Side-chain preferences of a minibinder against a Chlamydiota peptide deformylase

Target sequence: MKLDIKYYPDPILKVKAIEIKEITDNIKKMAYDMIETMDAYNGVGLAANQIGEAIKILVLRPEIKNDKGEIVLGDPEIYINSIFSNPSIEKDVMVEGCLSFPGIHIEIERPVKIHVEALDINGKKISEDFYDFRARVLMHENDHLNGKVFIERAHKKDKEFLKEALKKLRKSRKL

Starting binder, 75 residues: GDGGFNKDEEKLFDKKALKVLKEFIKEMKVFLSTWSAIDKLFKKLKKNGIDIRTLSIKQTKMIEKIIEKRKKELL

Here is the predicted structure of the unmutated complex.
């Protein structure tokens, strides 16, 4: 099922997610509905906060190389109760957007590497270092799970641009 | 196709930005996520002296739509 996206300034985007105690059939259905929602909006990642649930679920599709060496979107991945650690000192900058902030794109600096411990949809442990695109998407979605949004990480040089963009977005979403 | 830009879409962008955008869309031969495509386009704009902070939300939403249309053509 395609779910409704929660848009800025919805307060759920500022709520810290809680841990899932059991991966029930309802949790699995929600994770698959999140994947469908992400795909319908042409997103690469989604956190449960963005569909109105303050629980520790995120989904993403990585960029992978196919047999021809072409970059394509890979199979969806589900991360439950994720814990992030050991960010690299090395960082890079990518222009980020977010489904909850339509039309807003800004340069965001993040570590190039992060360690993630989580459960997959079957409760199997994930403990892995992630790099580059996948690491960036994971950290973006983890911010949502901590009640933080990507615009909070913008460089100070972009603050005035963001202030005006957010003001316009807030007015368009009042109804 | 040579699809992309109707007259209203072209009017949203100045000549320099429009040239860069058209060239990027034409060279899009590899299927990328919209997120990565936008990042690459914005870096190309910056290299051509176009400050991405001067783009309006309407312009960026139009860029997203144009990229999505191109991705469908490449399928």
């Amino acid at each position: 099922m395609k779910l409704d996206i929660k848009y800025y300034p919805d307060p759920i985007l500022k709520v810290k997610a809680i841990e899932i105690k059991e991966i029930t059939d309802n949790i699995k259905k929600m994770a698959y509905d999140m994947i469908e929602t992400m795909d319908a909006y042409n997103g690469v990642g989604l956190a449960a906060n963005q569909i109105g649930e303050a629980i520790k679920i995120l989904v993403l599709r990585p960029e992978i190389k196919n047999d021809k060496g072409e970059i394509v979107l890979g199979d969806p991945e589900i991360y439950i109760n994720s814990i992030f650690s050991n960010p690299s000192i090395e960082k890079d900058v990518m222009v980020e957007g977010c489904l909850s902030f339509p039309g807003i794109h800004i340069e965001i600096e993040r570590p190039v590497k992060i360690h993630v411990e989580a459960l997959d949809i079957n409760g199997k442990k994930i403990s892995e270092d992630f790099y580059d695109f996948r690491a960036r998407v994971l950290m973006h979605e983890n911010d949502h799970l901590n009640g933080k949004v990507f615009i909070e990480r913008a460089h100070k040089k972009d603050k005035e641009f963001l202030k005006e963009a957010l003001k316009k977005l807030r007015k368009s979403r009042k109804l | 196709g040579d699809g992309g830009f109707n007259k209203d879409e072209e009017k949203l962008f100045d000549k320099k930005a429009l040239k860069v955008l058209k060239e990027f869309i034409k060279e899009m031969k590899v299927f990328l996520s919209t997120w990565s495509a936008i990042d690459k386009l914005f870096k190309k704009l910056k290299k051509n002296g176009i400050d991405i902070r001067t783009l309006s939300i309407k312009q960026t939403k139009m860029i997203e739509k144009i990229i999505e249309k191109r991705k469908k053509e490449l399928l």

The site on the deformylase spanned strands, loops and helices. The binder's third helix set W35 among target residues V44, M94, E96, F133, V137 and H140, and continued past V95 and H105 to E107. Its fourth helix lay along the target loop containing P102 and G103, while the connecting loop approached target K157, D158 and F161.

All structures and binding outcomes described here were computed, and none was measured. Each candidate was compared with its parent, the best design up to that point.

The first candidate changed F to G at position 31, I to V at position 38 and I to V at position 57, and the model judged it more likely to bind. The loop residue at 31 gave up its packing on target V72, while the valines preserved the isoleucines' contacts: V38 with target H105, and V57 with target G103 and A165. Binder S33 gained a backbone hydrogen bond to target E63. A flexible glycine may have let the loop settle, although no mutation was isolated. This candidate became the parent.

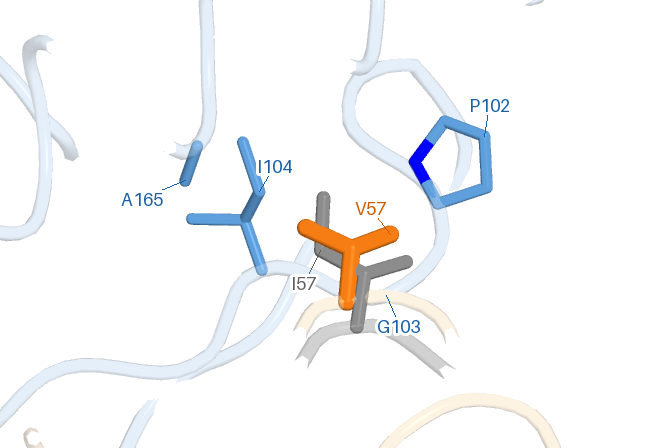
I to V at position 57 beside target P102, G103, I104 and A165, with the old side chain gray, the new one orange and target residues blue. These views use one predicted model apiece and draw its polar contacts as dashes; a bond that most other predictions lack is treated as absent in the text.

Changing K to D at position 58, E to N at position 68 and L to Q at position 75 raised the predicted likelihood of binding. Positions 58 and 75 had no stable contact with the target before or after. In the fourth helix, N68 still rested against target N42 but lacked the glutamate's hydrogen bond. The contacts did not explain the gain. All three mutations were carried forward.

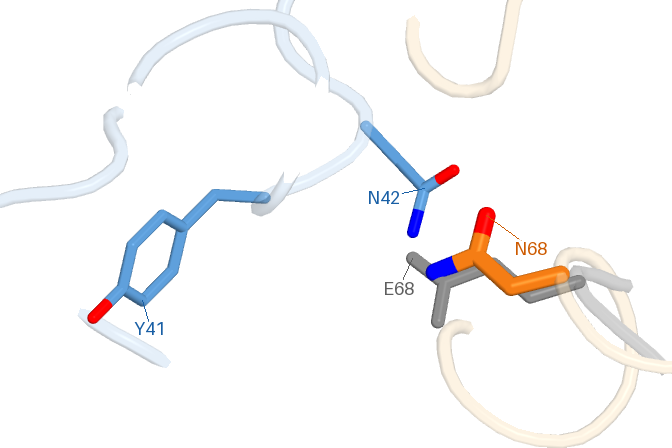
E to N at position 68, with target Y41 and N42.

With K to R at position 46, R to A at position 53 and K to R at position 61, the next candidate was less likely to bind, by the model. R46 preserved the salt bridge to target E107. Alanine was too short to keep R53's salt bridge to target D158 or its packing on F161, and R61 touched target G103 but no longer P102. The losses may have added up, and the parent was retained.

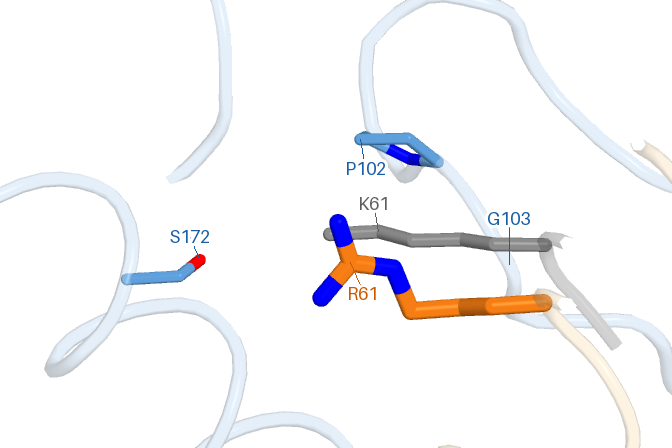
K to R at position 61, near target P102, G103 and S172.

Predicted binding also became less likely after V to Y at position 30, D to Q at position 39 and V to L at position 57. Y30 made no lasting contact. Q39 kept the hydrogen bond to the backbone of target V95 but left M94, while L57 exchanged target A165 for I104, K168 and L169. Binder W35 lost its packing on target E96 and H140, suggesting that the longer side chains disturbed its seating.

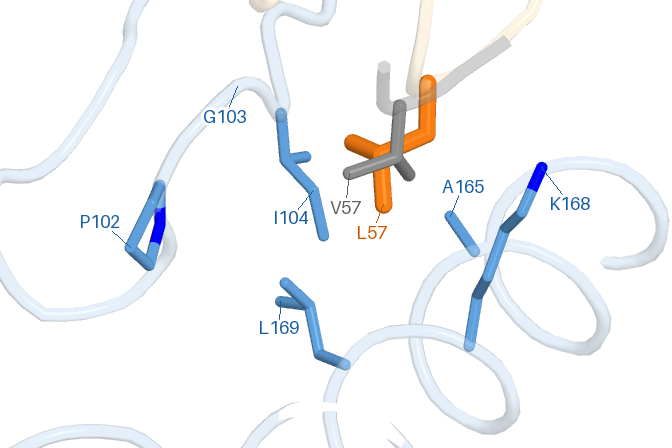
V to L at position 57, with target P102, G103, I104, A165, K168 and L169.

A candidate combining S to I at position 33, W to F at position 35 and K to H at position 46 was far less likely to bind in the model. It could not be placed reliably, so its contacts were unknown. In the parent, S33 hydrogen-bonded to target E63, K46 paired with target E107, and W35 packed broadly while hydrogen-bonding to the backbone of target V95. Isoleucine lacks the hydroxyl, histidine is shorter and usually neutral, and phenylalanine lacks the indole NH, so any of them could have contributed.

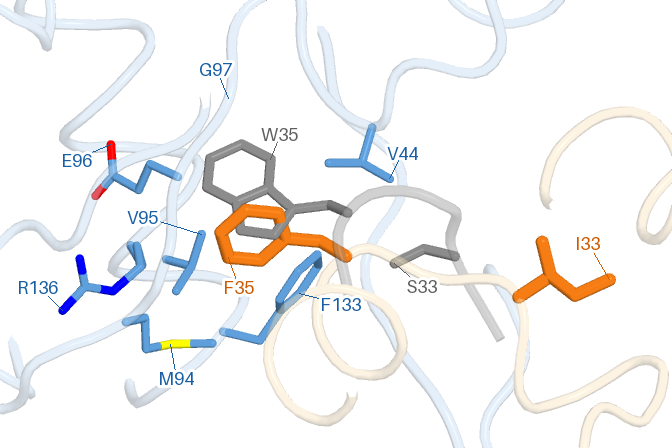
W to F at position 35 and S to I at position 33, with target V44, M94, V95, E96, G97, F133 and R136.

The mutations G to A at position 31, R to E at position 53 and V to Q at position 57 sharply lowered the modelled chance of binding. A31 had no persistent contact. E53 formed a salt bridge with target K157, but it brought negative charge beside D158 and left F161. Polar Q57 only grazed the surface where valine had packed on target G103 and A165. Repulsion and looser packing plausibly outweighed the new bridge.

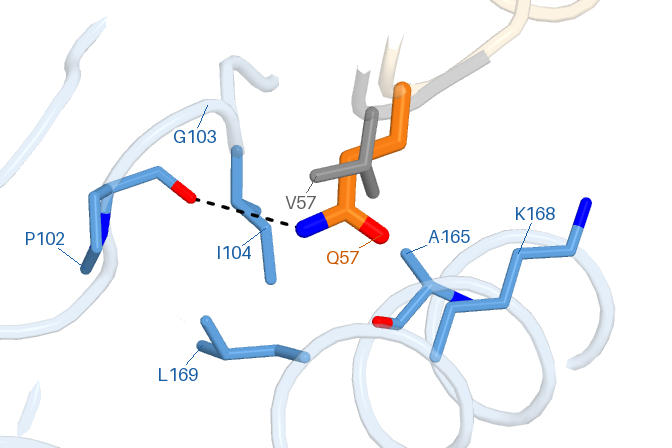
V to Q at position 57, among target P102, G103, I104, A165, K168 and L169.

Binding was again predicted to be far less likely with L to N at position 32, F to A at position 42 and E to K at position 64. Position 32 remained marginal. A42 still touched target V95 but could not reach H105, and K64 lay against that histidine without the glutamate's hydrogen bond. Binder T60 also lost its hydrogen bond to target G103. Both helices thus loosened their hold around target H105, a likely reason for the decline.

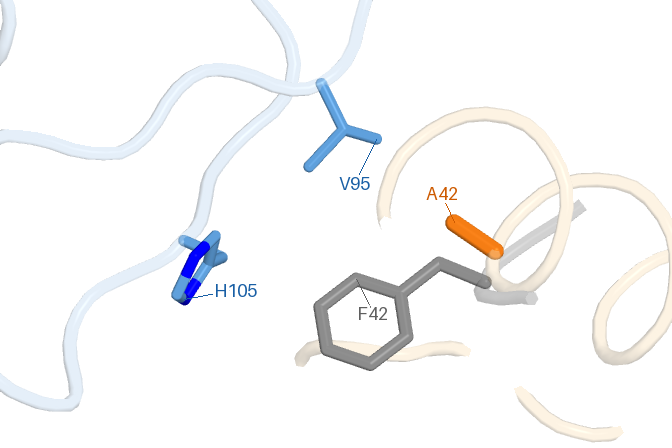
F to A at position 42, with target V95 and H105.

The model saw little difference from the parent after V to S at position 30, G to N at position 31 and R to S at position 53. The first two lay at the fringe of the interface. S53 gave up the salt bridge to target D158 and the packing on F161, but binder V57 and T60 now contacted F161, perhaps compensating. The arginine therefore appeared dispensable in some settings. The parent stayed.

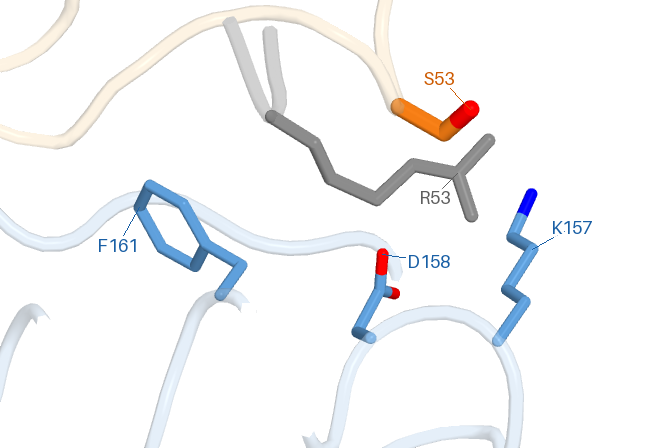
R to S at position 53, near target K157, D158 and F161.

Replacing V with E at position 30, L with E at position 32 and L with I at position 55 made binding less likely, by the model. None of these loop residues had much target contact before or after. Elsewhere, binder G31 gained a backbone hydrogen bond with target L73, but W35 lost target M94 and T60 lost its hydrogen bond to target G103. The cost may have been indirect, or may have reflected added negative charge near target E63.

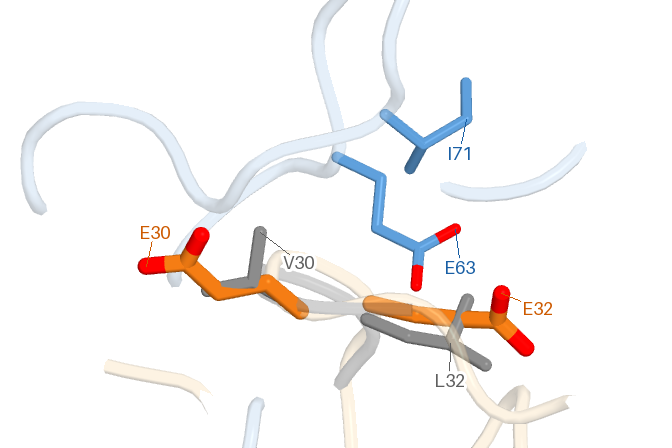
L to E at position 32 and V to E at position 30, with target E63 and I71.

A candidate carrying V to L at position 30, R to E at position 53 and K to R at position 61 had a much lower predicted likelihood of binding. L30 merely brushed the target, and R61 again lost target P102. E53 sat near target D158, this time with no bridge to K157. Since serine had been tolerated here and glutamate twice accompanied a large decline, charge repulsion probably mattered more than loss of the arginine.

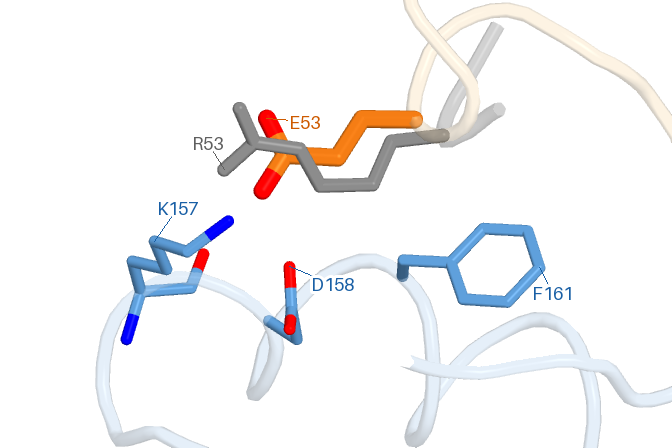
R to E at position 53, beside target K157, D158 and F161.

After D to E at position 2, M to L at position 28 and V to G at position 30, the binder was more likely to bind, by the model. None of the new residues held a target contact, and V30 had only skimmed target I71. Binder L32 now packed on I71, possibly because a second glycine freed the loop. This candidate became the new parent.

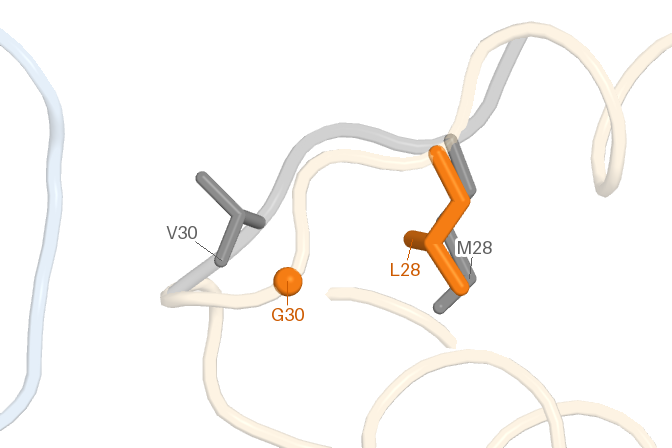
V to G at position 30 and M to L at position 28, with no target residue close enough to be drawn.

The predicted chance of binding was essentially unchanged by G to K at position 4, F to Y at position 42 and K to E at position 61. Position 4 stayed off the interface. Y42 kept the aromatic packing on target V95 and H105 and added a hydrogen bond to the histidine. E61 retained only target G103, however, and binder S33 lost its backbone hydrogen bond to target E63. Gains and losses may have cancelled, and the mutations were not kept.

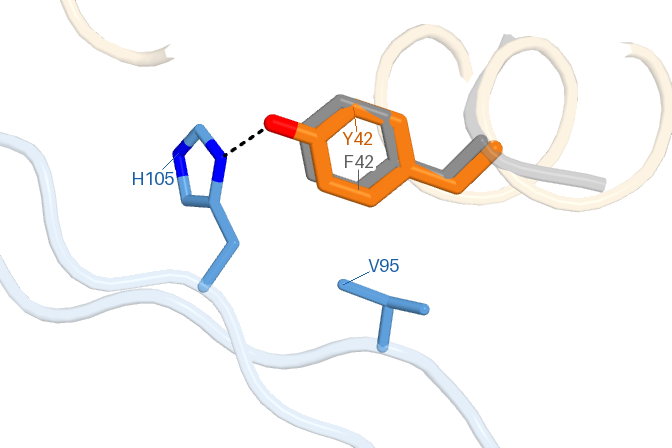
F to Y at position 42, with target V95 and H105.

Combining G to D at position 31, F to L at position 42 and E to K at position 64 left the binder far less likely to bind in the model. D31 remained peripheral. L42 reached target V95 but not H105, and K64 lost stable contact altogether. The binder shifted, and its W35 lost the hydrogen bond to target V95. Leucine apparently could not stand in for an aromatic ring, although, like alanine, it was only tried alongside K64.

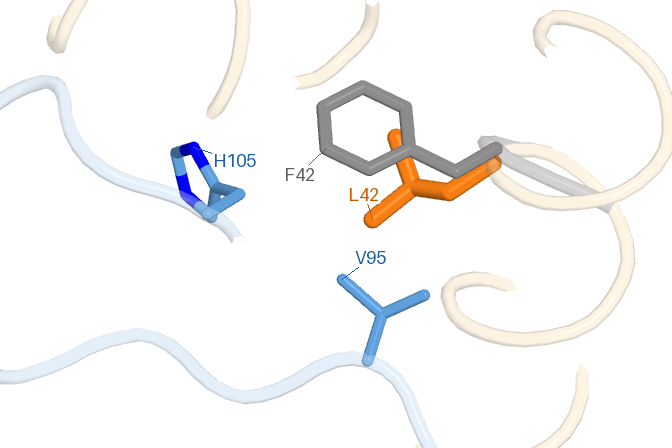
F to L at position 42, with target V95 and H105.

Modelled binding stayed about as likely with K to E at position 7, K to D at position 40 and K to I at position 61. Positions 7 and 40 made no steady contact. I61 packed on target P102 and G103 as lysine had, suggesting that this contact depended on hydrocarbon rather than charge. A new salt bridge between binder D58 and target K168 brought no net gain, and the parent remained.

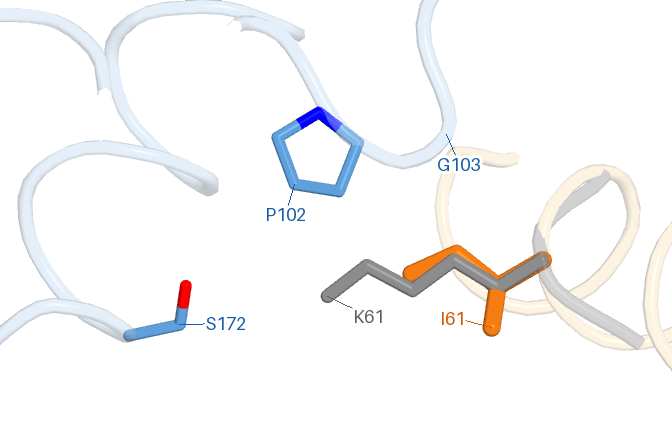
K to I at position 61, near target P102, G103 and S172.

The model rated a candidate with T to N at position 34, K to F at position 46 and E to R at position 64 far less likely to bind. It gave no dependable complex. T34 had scarcely touched target N42, whereas K46 had paired with target E107 and E64 had hydrogen-bonded to target H105. Phenylalanine cannot form a salt bridge, and arginine is a poor substitute for a hydrogen-bond acceptor, which made these two the likelier causes.

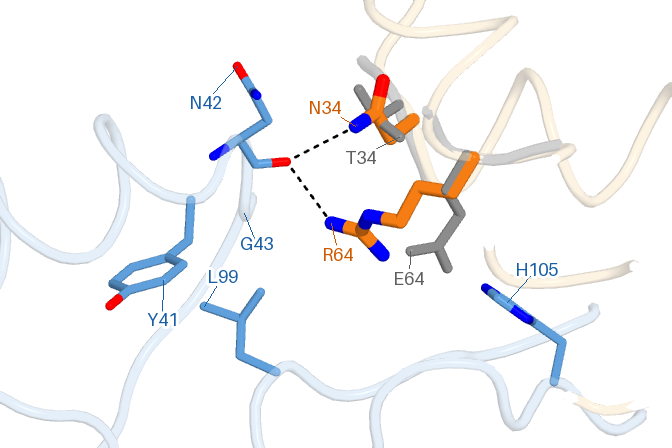
E to R at position 64 and T to N at position 34, with target Y41, N42, G43, L99 and H105.

Introducing G to N at position 31, D to Y at position 39 and T to V at position 60 reduced the predicted likelihood of binding. N31 picked up packing on target V72. Y39 and V60 still packed against the target but lost the hydrogen bonds to its backbone at V95 and G103, respectively, and binder R53 lost its bridge to target D158. Extra packing seemingly did not replace these polar contacts.

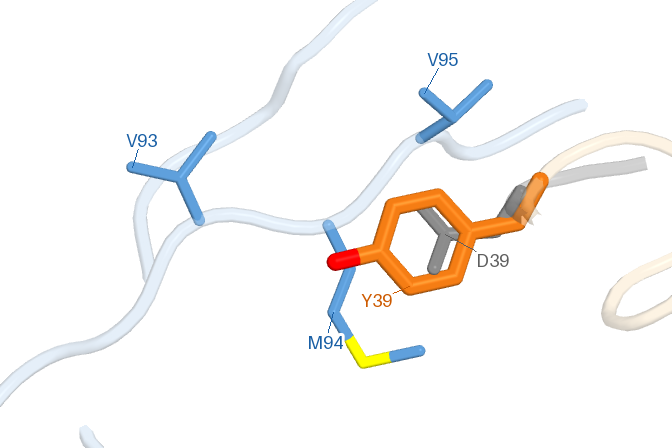
D to Y at position 39, with target V93, M94 and V95.

The best design overall was the eleventh candidate, which was far more likely to bind than the starting binder, by the model, and had a confidently predicted interface. It accumulated E2, L28, G30, G31, V38, V57, D58, N68 and Q75.

Final sequence: GEGGFNKDEEKLFDKKALKVLKEFIKELKGGLSTWSAVDKLFKKLKKNGIDIRTLSVDQTKMIEKIINKRKKELQ

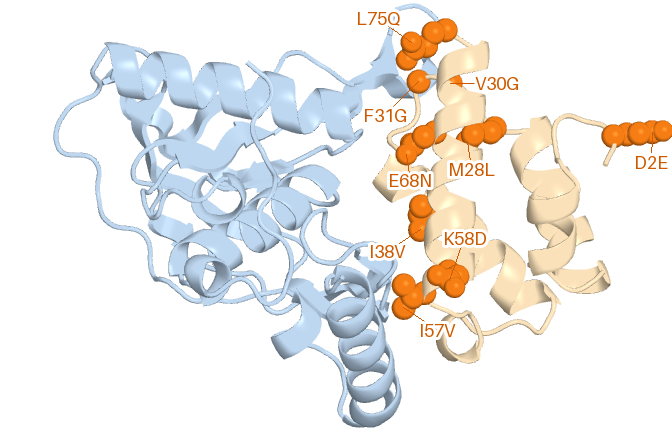
The final complex, with the target pale blue, the binder pale orange and side chains that differ from the start shown as orange spheres.

Because mutations came in groups, the preferences at single positions remained inferences. The predictions favored a tryptophan at binder position 35, packed among the target's largely nonpolar side chains and hydrogen-bonded to its V95 backbone. Around target H105, they favored an aromatic ring at 42 and glutamate at 64. Polar contacts came from binder S33 and S36 to target E63, D39 to the target backbone at V95, T60 to that at G103, and K46 to target E107. Compact valines suited positions 38 and 57, and glycines suited the loop at 30 and 31, while position 61 tolerated varied side chains.

The predictions disfavored negative charge at binder position 53, positive charge at 64, nonaromatic residues at 42, loss of the positive charge at 46, leucine or glutamine at 57, and replacements at 39 or 60 that traded backbone hydrogen bonds for packing.